Reshaping a minibinder for an HK97 gp10 family phage protein

The target was an HK97 gp10 family phage protein: MADKALYVVGQKRFVQTMRKAGADMQELKEVNRRAADIAKPEAVARAPRGKTGRLAGSIRAGATQKAGIIRAGRKTVPYAGPINYGWPARNIRPRTFVNDAVASTESQWAKEYETFVKKTMNQIKGA

The starting binder was an 80-residue miniprotein: MSEVEELIERLRRVGKKGNPSPSWKLYYSFAKLFAERLKELEKRLEEAERKGEREKAEEVKKAMEQHRVMLKLFLESLEE

In silico complex, binder last:
Amino acid sequence: MADKALYVVGQKRFVQTMRKAGADMQELKEVNRRAADIAKPEAVARAPRGKTGRLAGSIRAGATQKAGIIRAGRKTVPYAGPINYGWPARNIRPRTFVNDAVASTESQWAKEYETFVKKTMNQIKGA
Amino acid sequence: MSEVEELIERLRRVGKKGNPSPSWKLYYSFAKLFAERLKELEKRLEEAERKGEREKAEEVKKAMEQHRVMLKLFLESLEE
Repeated sequence: MADKALYVVGQKRFVQTMRKAGADMQELKEVNRRAADIAKPEAVARAPRGKTGRLAGSIRAGATQKAGIIRAGRKTVPYAGPINYGWPARNIRPRTFVNDAVASTESQWAKEYETFVKKTMNQIKGA
Repeated sequence: MSEVEELIERLRRVGKKGNPSPSWKLYYSFAKLFAERLKELEKRLEEAERKGEREKAEEVKKAMEQHRVMLKLFLESLEE
């Protein structure tokens, strides 16, 4: 069983569309990172806390050109995956704390993609 | 009916249906931005052609084509 949770922030199809349109993919990676950075504090706030808070402390933001990324869990916090996604065979129901954090912050991080689209549109010569 | 008018009508139909998905709403907002720019560009093309500004008209035509490509791509995503 995986001991880490990985959740994608952003939209794969949007990224593919922007690539076809000739957008700056390096800048889009930075946009993906900012989107993940917006979602991260909410994931930290929603993470189930024990006496140590180690799960919340394991939450990290990252990015690729294709997506923003939220990671939860480390070797010392092996239960992040089961807690977020659930483990029916072990009667552990999903807590979806990363999923819920990304969904609840969408209006905020979506603005980063909107700004990027507007910038890309304004760079078209003759417009 | 022009291709621009057809694309705008497709956008109107998709907008009437709506969709509660946040990602659909995001795509719809992007499609609207490109549709609005296309309408502005059509007016600029008409003015450039009326004034005989051939080079400006060609630049506007190229910009319109790029915006049509973008709008079509977003529409395809919205219609799925």

The site lay mainly along two target helices, where hydrophobic residues such as Phe14, Tyr113, Val117 and Met121 sat among charged ones such as Arg13, Lys20, Glu106 and Glu114. The binder's second helix covered much of this surface, while its third ran along target residues 13 to 21 and met the target's C-terminal tail. All structures and outcomes here were computed from models of the interface, not measured. Each mutant was compared with the parent sequence, meaning the best design up to that point.

The first mutant, with isoleucine in place of Val60, was predicted to be tolerated. Both side chains, on the binder's third helix, only grazed the target's Gly126, so the extra carbon probably had little to work with. The parent sequence stayed as it was.

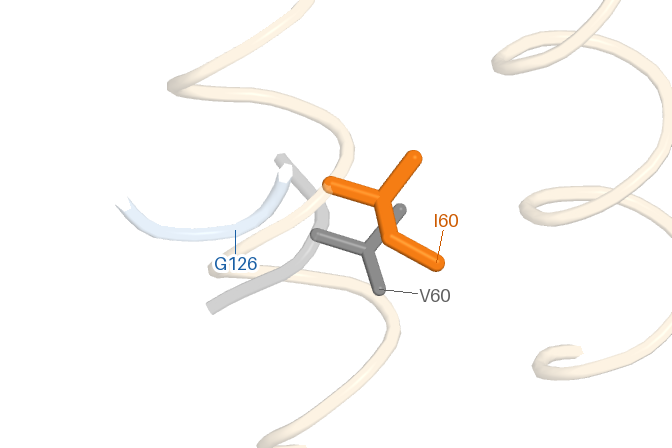
Isoleucine (orange) in place of Val60 (gray), with the target's Gly126 in blue. Dashes in these pictures mark polar contacts in a single prediction; the description keeps to bonds found in a majority of the models.

Next came isoleucine in place of Pro22, methionine in place of Tyr27, arginine in place of Ser29 and aspartate in place of Leu73. Predicted binding was stronger, and this became the parent sequence. On the second helix, Ile22 traded proline's contact with the target's Glu106 for Ala103 and Trp109. Met27 still lay against the target's Arg13 and Phe14, though without tyrosine's hydrogen bond to the Phe14 backbone. Where serine had lacked a steady partner, Arg29 formed salt bridges with the target's Glu106 and Glu114. On the third helix, Asp73 replaced leucine's packing against the target's Thr17 and Lys20 with a salt bridge to that lysine. Matching charges plausibly helped, but the gain belonged to the four swaps together.

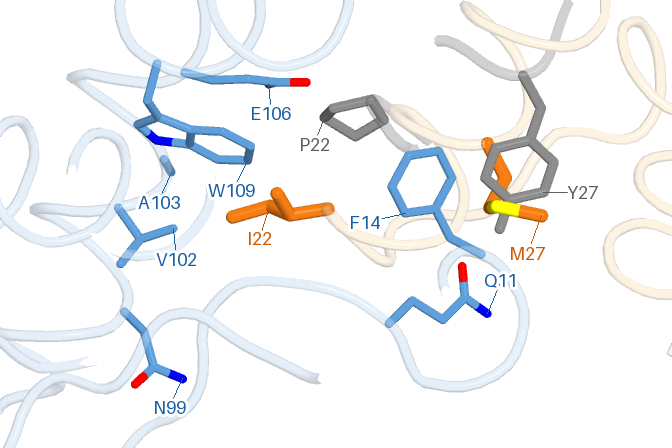
Methionine in place of Tyr27 and isoleucine in place of Pro22, with target residues including Phe14, Ala103 and Trp109.

With alanine in place of Leu26, leucine in place of Phe34, methionine in place of Phe74 and threonine in place of Ser77, predicted affinity fell sharply. Leu26 had nestled against the target's Trp109, Ala110 and Tyr113, whereas alanine made no lasting contact. Leu34 held the target's Met121 but lost Val117, and the other two positions kept their partners. Thinner hydrophobic packing along the second helix was a likely cause, and the mutant was dropped.

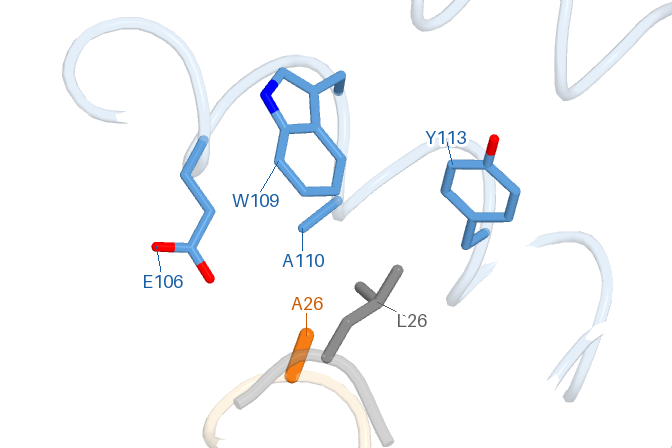
Alanine in place of Leu26, with the target's Glu106, Trp109, Ala110 and Tyr113.

Valine in place of Ala63 left predicted binding about the same and was not kept. This third-helix position shifted its contact from Gly126 and Ala127 to Lys125 in the target's tail. The binder's Arg44 lost its hydrogen bond to the target's Ala127 backbone, while its Glu76 gained a salt bridge to the target's Arg13, perhaps an even trade.

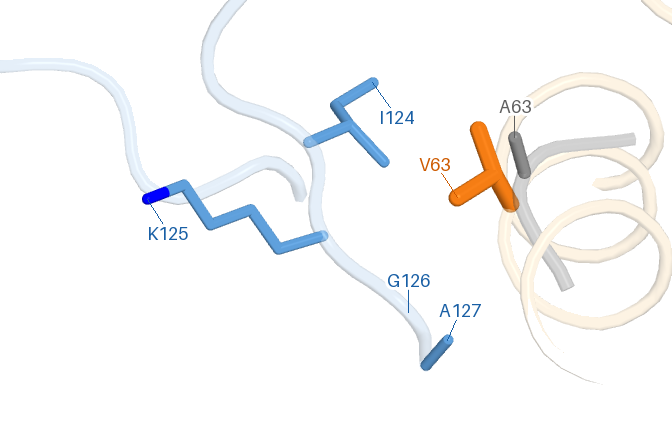
Valine in place of Ala63, with the target's Ile124 through Ala127.

Tyrosine in place of Phe34 was predicted to be advantageous and entered the parent sequence. Both rings reached from the second helix to the target's Val117 and Met121. Tyrosine adds a polar hydroxyl while preserving the aromatic surface, but the unchanged contacts did not explain the gain.

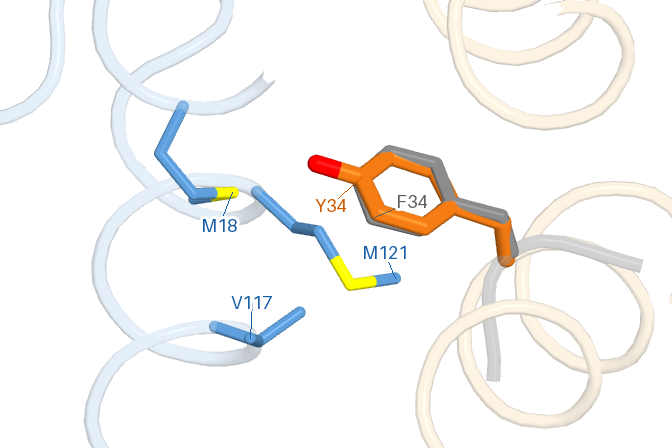
Tyrosine in place of Phe34, with the target's Met18, Val117 and Met121.

Another mutant combined aspartate in place of Phe30, isoleucine in place of Arg44, glutamate in place of Asp73 and threonine in place of Phe74. It was predicted to be severely damaging and was discarded. The binder could not be placed reliably, so its new contacts were unknown. In the parent sequence, Phe30 had sat among the target's Phe14, Tyr113, Glu114 and Val117. A carboxylate would probably suit that greasy, partly acidic patch poorly, though the other swaps may have contributed.

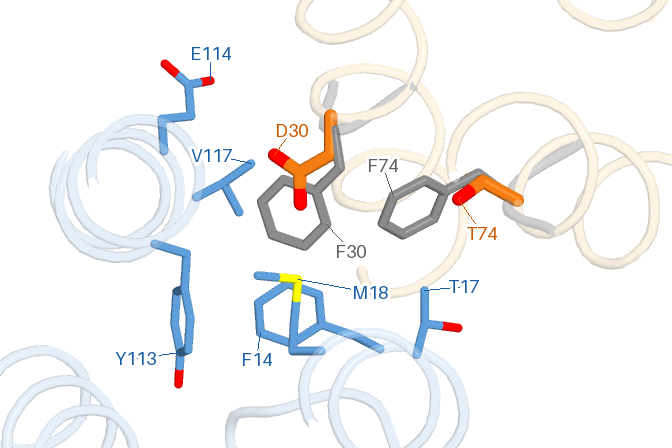
Aspartate in place of Phe30 and threonine in place of Phe74, laid onto the earlier pose, with target residues including Phe14, Thr17 and Tyr113.

Serine in place of Asp73 made predicted binding weaker, so aspartate stayed. The salt bridge to the target's Lys20 vanished, and serine merely brushed its Arg13 and Thr17. The binder's Arg29 also slipped off the target's Ala110. This lone swap suggested that a negative charge facing the lysine was useful.

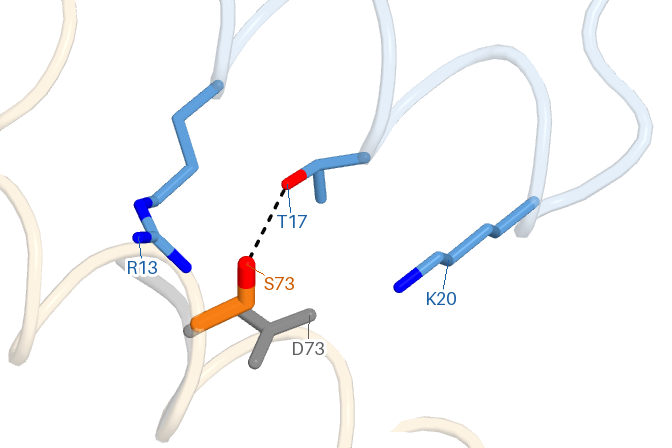
Serine in place of Asp73, with the target's Arg13, Thr17 and Lys20.

Glutamine in place of Met27, glutamine in place of Arg37, tyrosine in place of Leu41 and aspartate in place of Glu59 together sent predicted affinity far lower, and none was kept. Met27 had rested on the target's Gln11 and Phe14, which the more polar glutamine hardly reached. Gln37 retained the target's Met121 but lost the hydrogen bond to Asn122. Positions 41 and 59 kept their contacts, while the binder's Arg44 let go of the tail. Looser packing at position 27 may have been part of the cost.

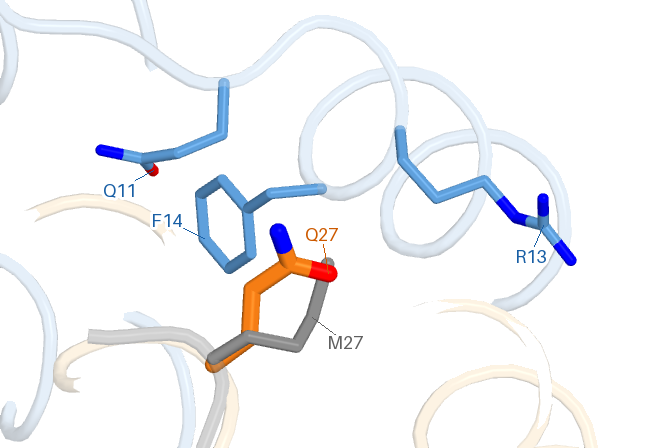
Glutamine in place of Met27, with the target's Gln11, Arg13 and Phe14.

The next mutant carried tyrosine in place of Leu33, aspartate in place of His67, isoleucine in place of Phe74 and glutamine in place of Ser77. Predicted binding was much weaker, and the parent sequence stood. Tyr33 exchanged the target's Glu114 for Met121. On the third helix, Asp67 lost histidine's contact with the target's Ile124, Ile74 lost the target's Phe14, and Gln77 only skimmed the surface. Hydrogen bonds from the binder's Arg37 and Arg44 also disappeared, leaving the losses too scattered to blame on one swap.

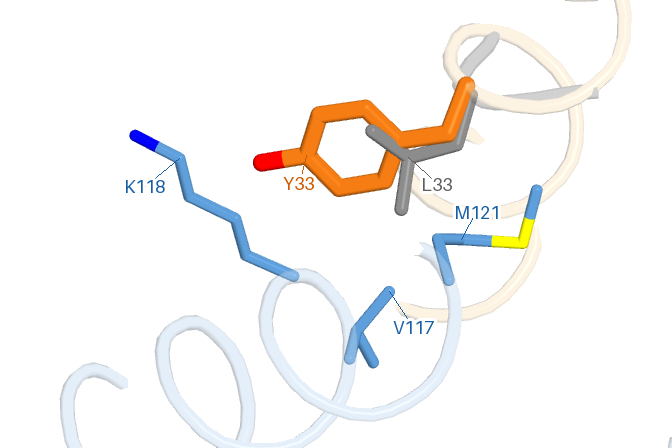
Tyrosine in place of Leu33, with the old binder laid onto the new pose beside the target's Val117, Lys118 and Met121.

Methionine in place of Leu33 was predicted to be tolerated but was not adopted. It kept leucine's contacts with the target's Glu114, Val117 and Lys118 and added Met121. Possibly offsetting that, the binder's Arg29 and Tyr34 came away from the target's Ala110 and Val117, respectively.

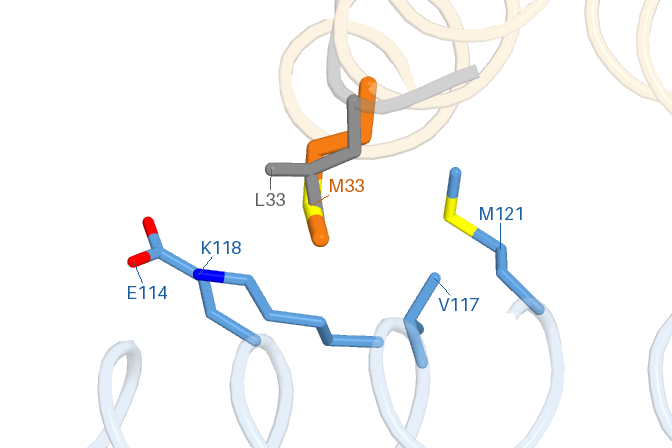
Methionine in place of Leu33, with the target's Glu114, Val117, Lys118 and Met121.

For tyrosine in place of Ser23, glycine in place of Leu41, glutamate in place of Ala63 and glutamate in place of Asp73, predicted affinity fell steeply. Serine had met only the target's Gln11, whereas Tyr23 also reached Phe14, Trp109 and Tyr113 and hydrogen-bonded to the Gly10 backbone. But the binder shifted, its Ile22 and Leu26 left the target's Trp109, and its Arg29 approached the like-charged target Lys118. Gly41 and Glu63 had little hold on the tail, although Glu73 preserved the salt bridge. The local gains apparently could not repay the wider disruption, and the mutant was set aside.

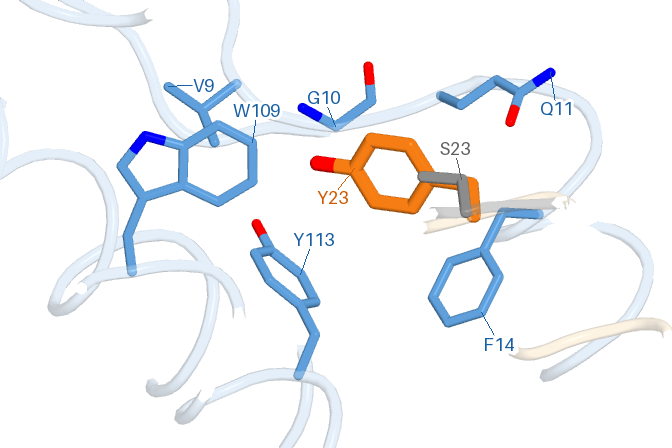
Tyrosine in place of Ser23, with the old binder laid onto the new pose beside target residues including Gly10, Phe14 and Trp109.

With leucine in place of Ser23, lysine in place of Arg37 and threonine in place of Phe74, predicted affinity rose, giving a new parent sequence. Position 23 moved from the target's Gln11 to Val9, a natural hydrophobic partner for leucine. Lys37 stayed on the target's Met121 without the hydrogen bond to Asn122, and Thr74 gave up phenylalanine's contacts with the target's Phe14 and Thr17. Nearby, the binder's Glu76 gained a salt bridge to the target's Arg13, and its Ser77 a hydrogen bond to the target's Gln11. The new contacts seemingly outweighed those lost, though no swap was tested alone.

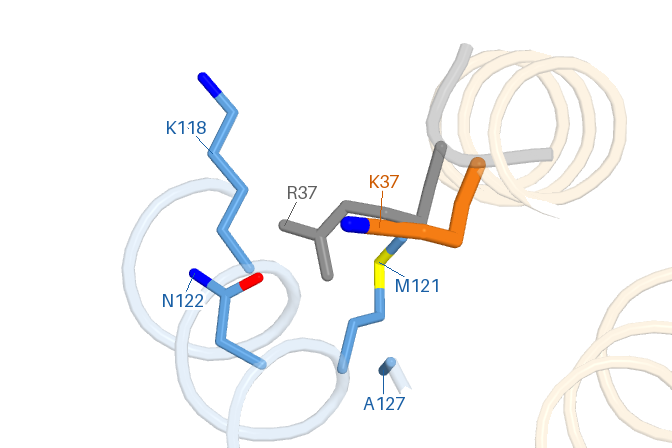
Lysine in place of Arg37, with the target's Lys118, Met121, Asn122 and Ala127.

Threonine in place of Met70 was predicted to be damaging and was rejected. Methionine had stretched from the third helix to the target's Thr17 and Ala21, which threonine scarcely touched, probably because it was too short. The binder's His67 gained a hydrogen bond to the target's Met121 backbone, but binder residues Met27, Leu33 and Ala63 all lost some packing.

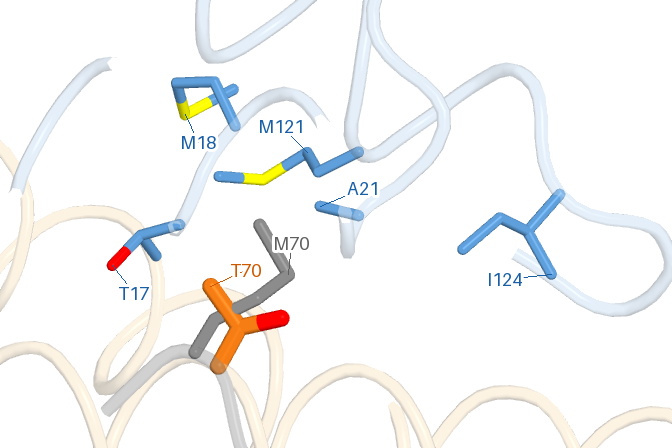
Threonine in place of Met70, with target residues including Thr17, Met18 and Ala21.

Methionine in place of Leu33, tried on the newer parent sequence, left predicted affinity essentially level. Leucine by now reached the target's Met121 itself, so methionine added no partner and lost Glu114, while the binder's Arg29 left the target's Ala110. Either hydrophobic side chain seemed adequate, and leucine remained.

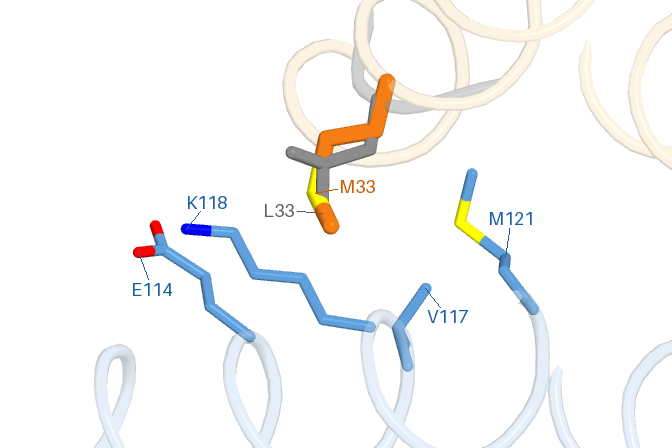
Methionine in place of Leu33, beside the target's Glu114, Val117, Lys118 and Met121.

Phenylalanine in place of Leu26, tyrosine in place of Gln66 and phenylalanine in place of His67 made predicted binding far weaker and were not retained. Phe26 traded the target's Ala110 for Phe14, Tyr66 settled on the target's Ile124, and Phe67 added the target's Ala127, while the binder's Leu23 lost the target's Val9. The bulkier rings may have strained the fit, but the contacts did not account for so large a drop.

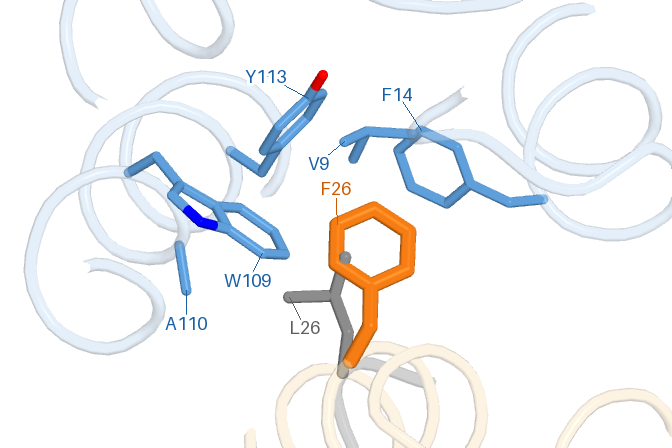
Phenylalanine in place of Leu26, with target residues including Val9, Phe14, Trp109 and Tyr113.

Phenylalanine in place of Glu59 was predicted to be neutral and was not carried forward. Glutamate had lightly brushed the target's Lys125 and Gly126, and the ring leaned on Lys125. Extra packing at this edge of the site appeared to be worth little.

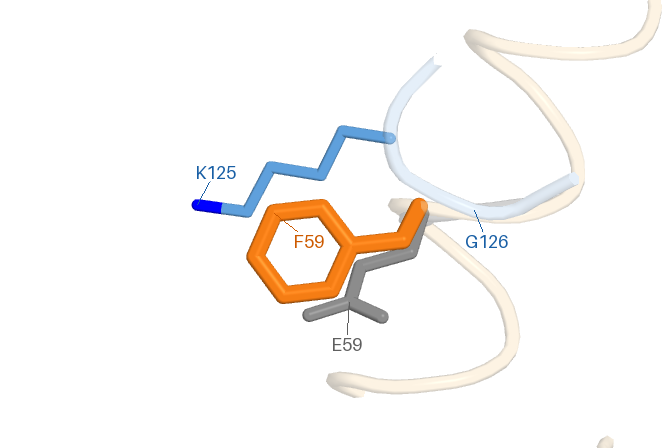
Phenylalanine in place of Glu59, with the target's Lys125 and Gly126.

The best design carried Ile22, Leu23, Met27, Arg29, Tyr34, Lys37, Asp73 and Thr74, and its predicted binding was far stronger than at the start, with a confidently modelled interface: MSEVEELIERLRRVGKKGNPSILWKLMYRFAKLYAEKLKELEKRLEEAERKGEREKAEEVKKAMEQHRVMLKDTLESLEE

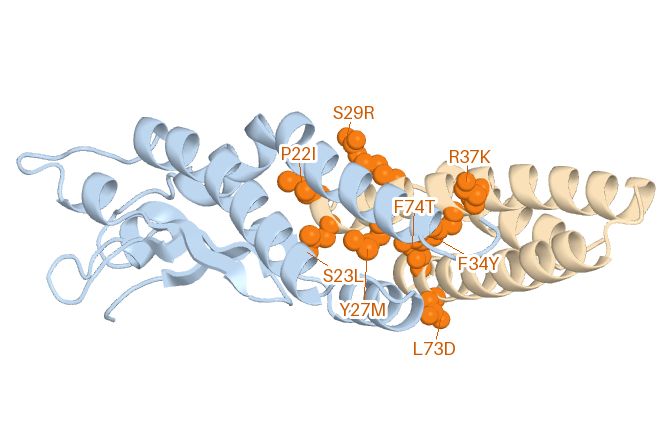
The final complex, with the target pale blue, the binder pale orange and side chains that differ from the start as orange spheres.

Overall, the predictions favored a hydrophobic face on the binder's second helix. Ile22 and Leu26 met the target's Trp109, Leu23 its Val9, Met27 and Phe30 its Phe14, and Leu33 and Tyr34 its Val117 and Met121. Single swaps supported tyrosine over phenylalanine at binder position 34, leucine or methionine at 33, and the long methionine over threonine at 70. Around that core, the favored design matched the target's charges, with Arg29 facing its Glu106 and Glu114, Asp73 its Lys20, and Glu76 and Glu80 its Arg13.

The predictions argued against serine at binder position 73 and offered no reward for larger hydrophobic residues at 59, 60 or 63. Less certainly, because the evidence came from combined swaps, they disfavored shrinking or enlarging Leu26, making position 27 glutamine, adding a large ring at 23, and putting aspartate at 30 or 67 against the target's hydrophobic surface.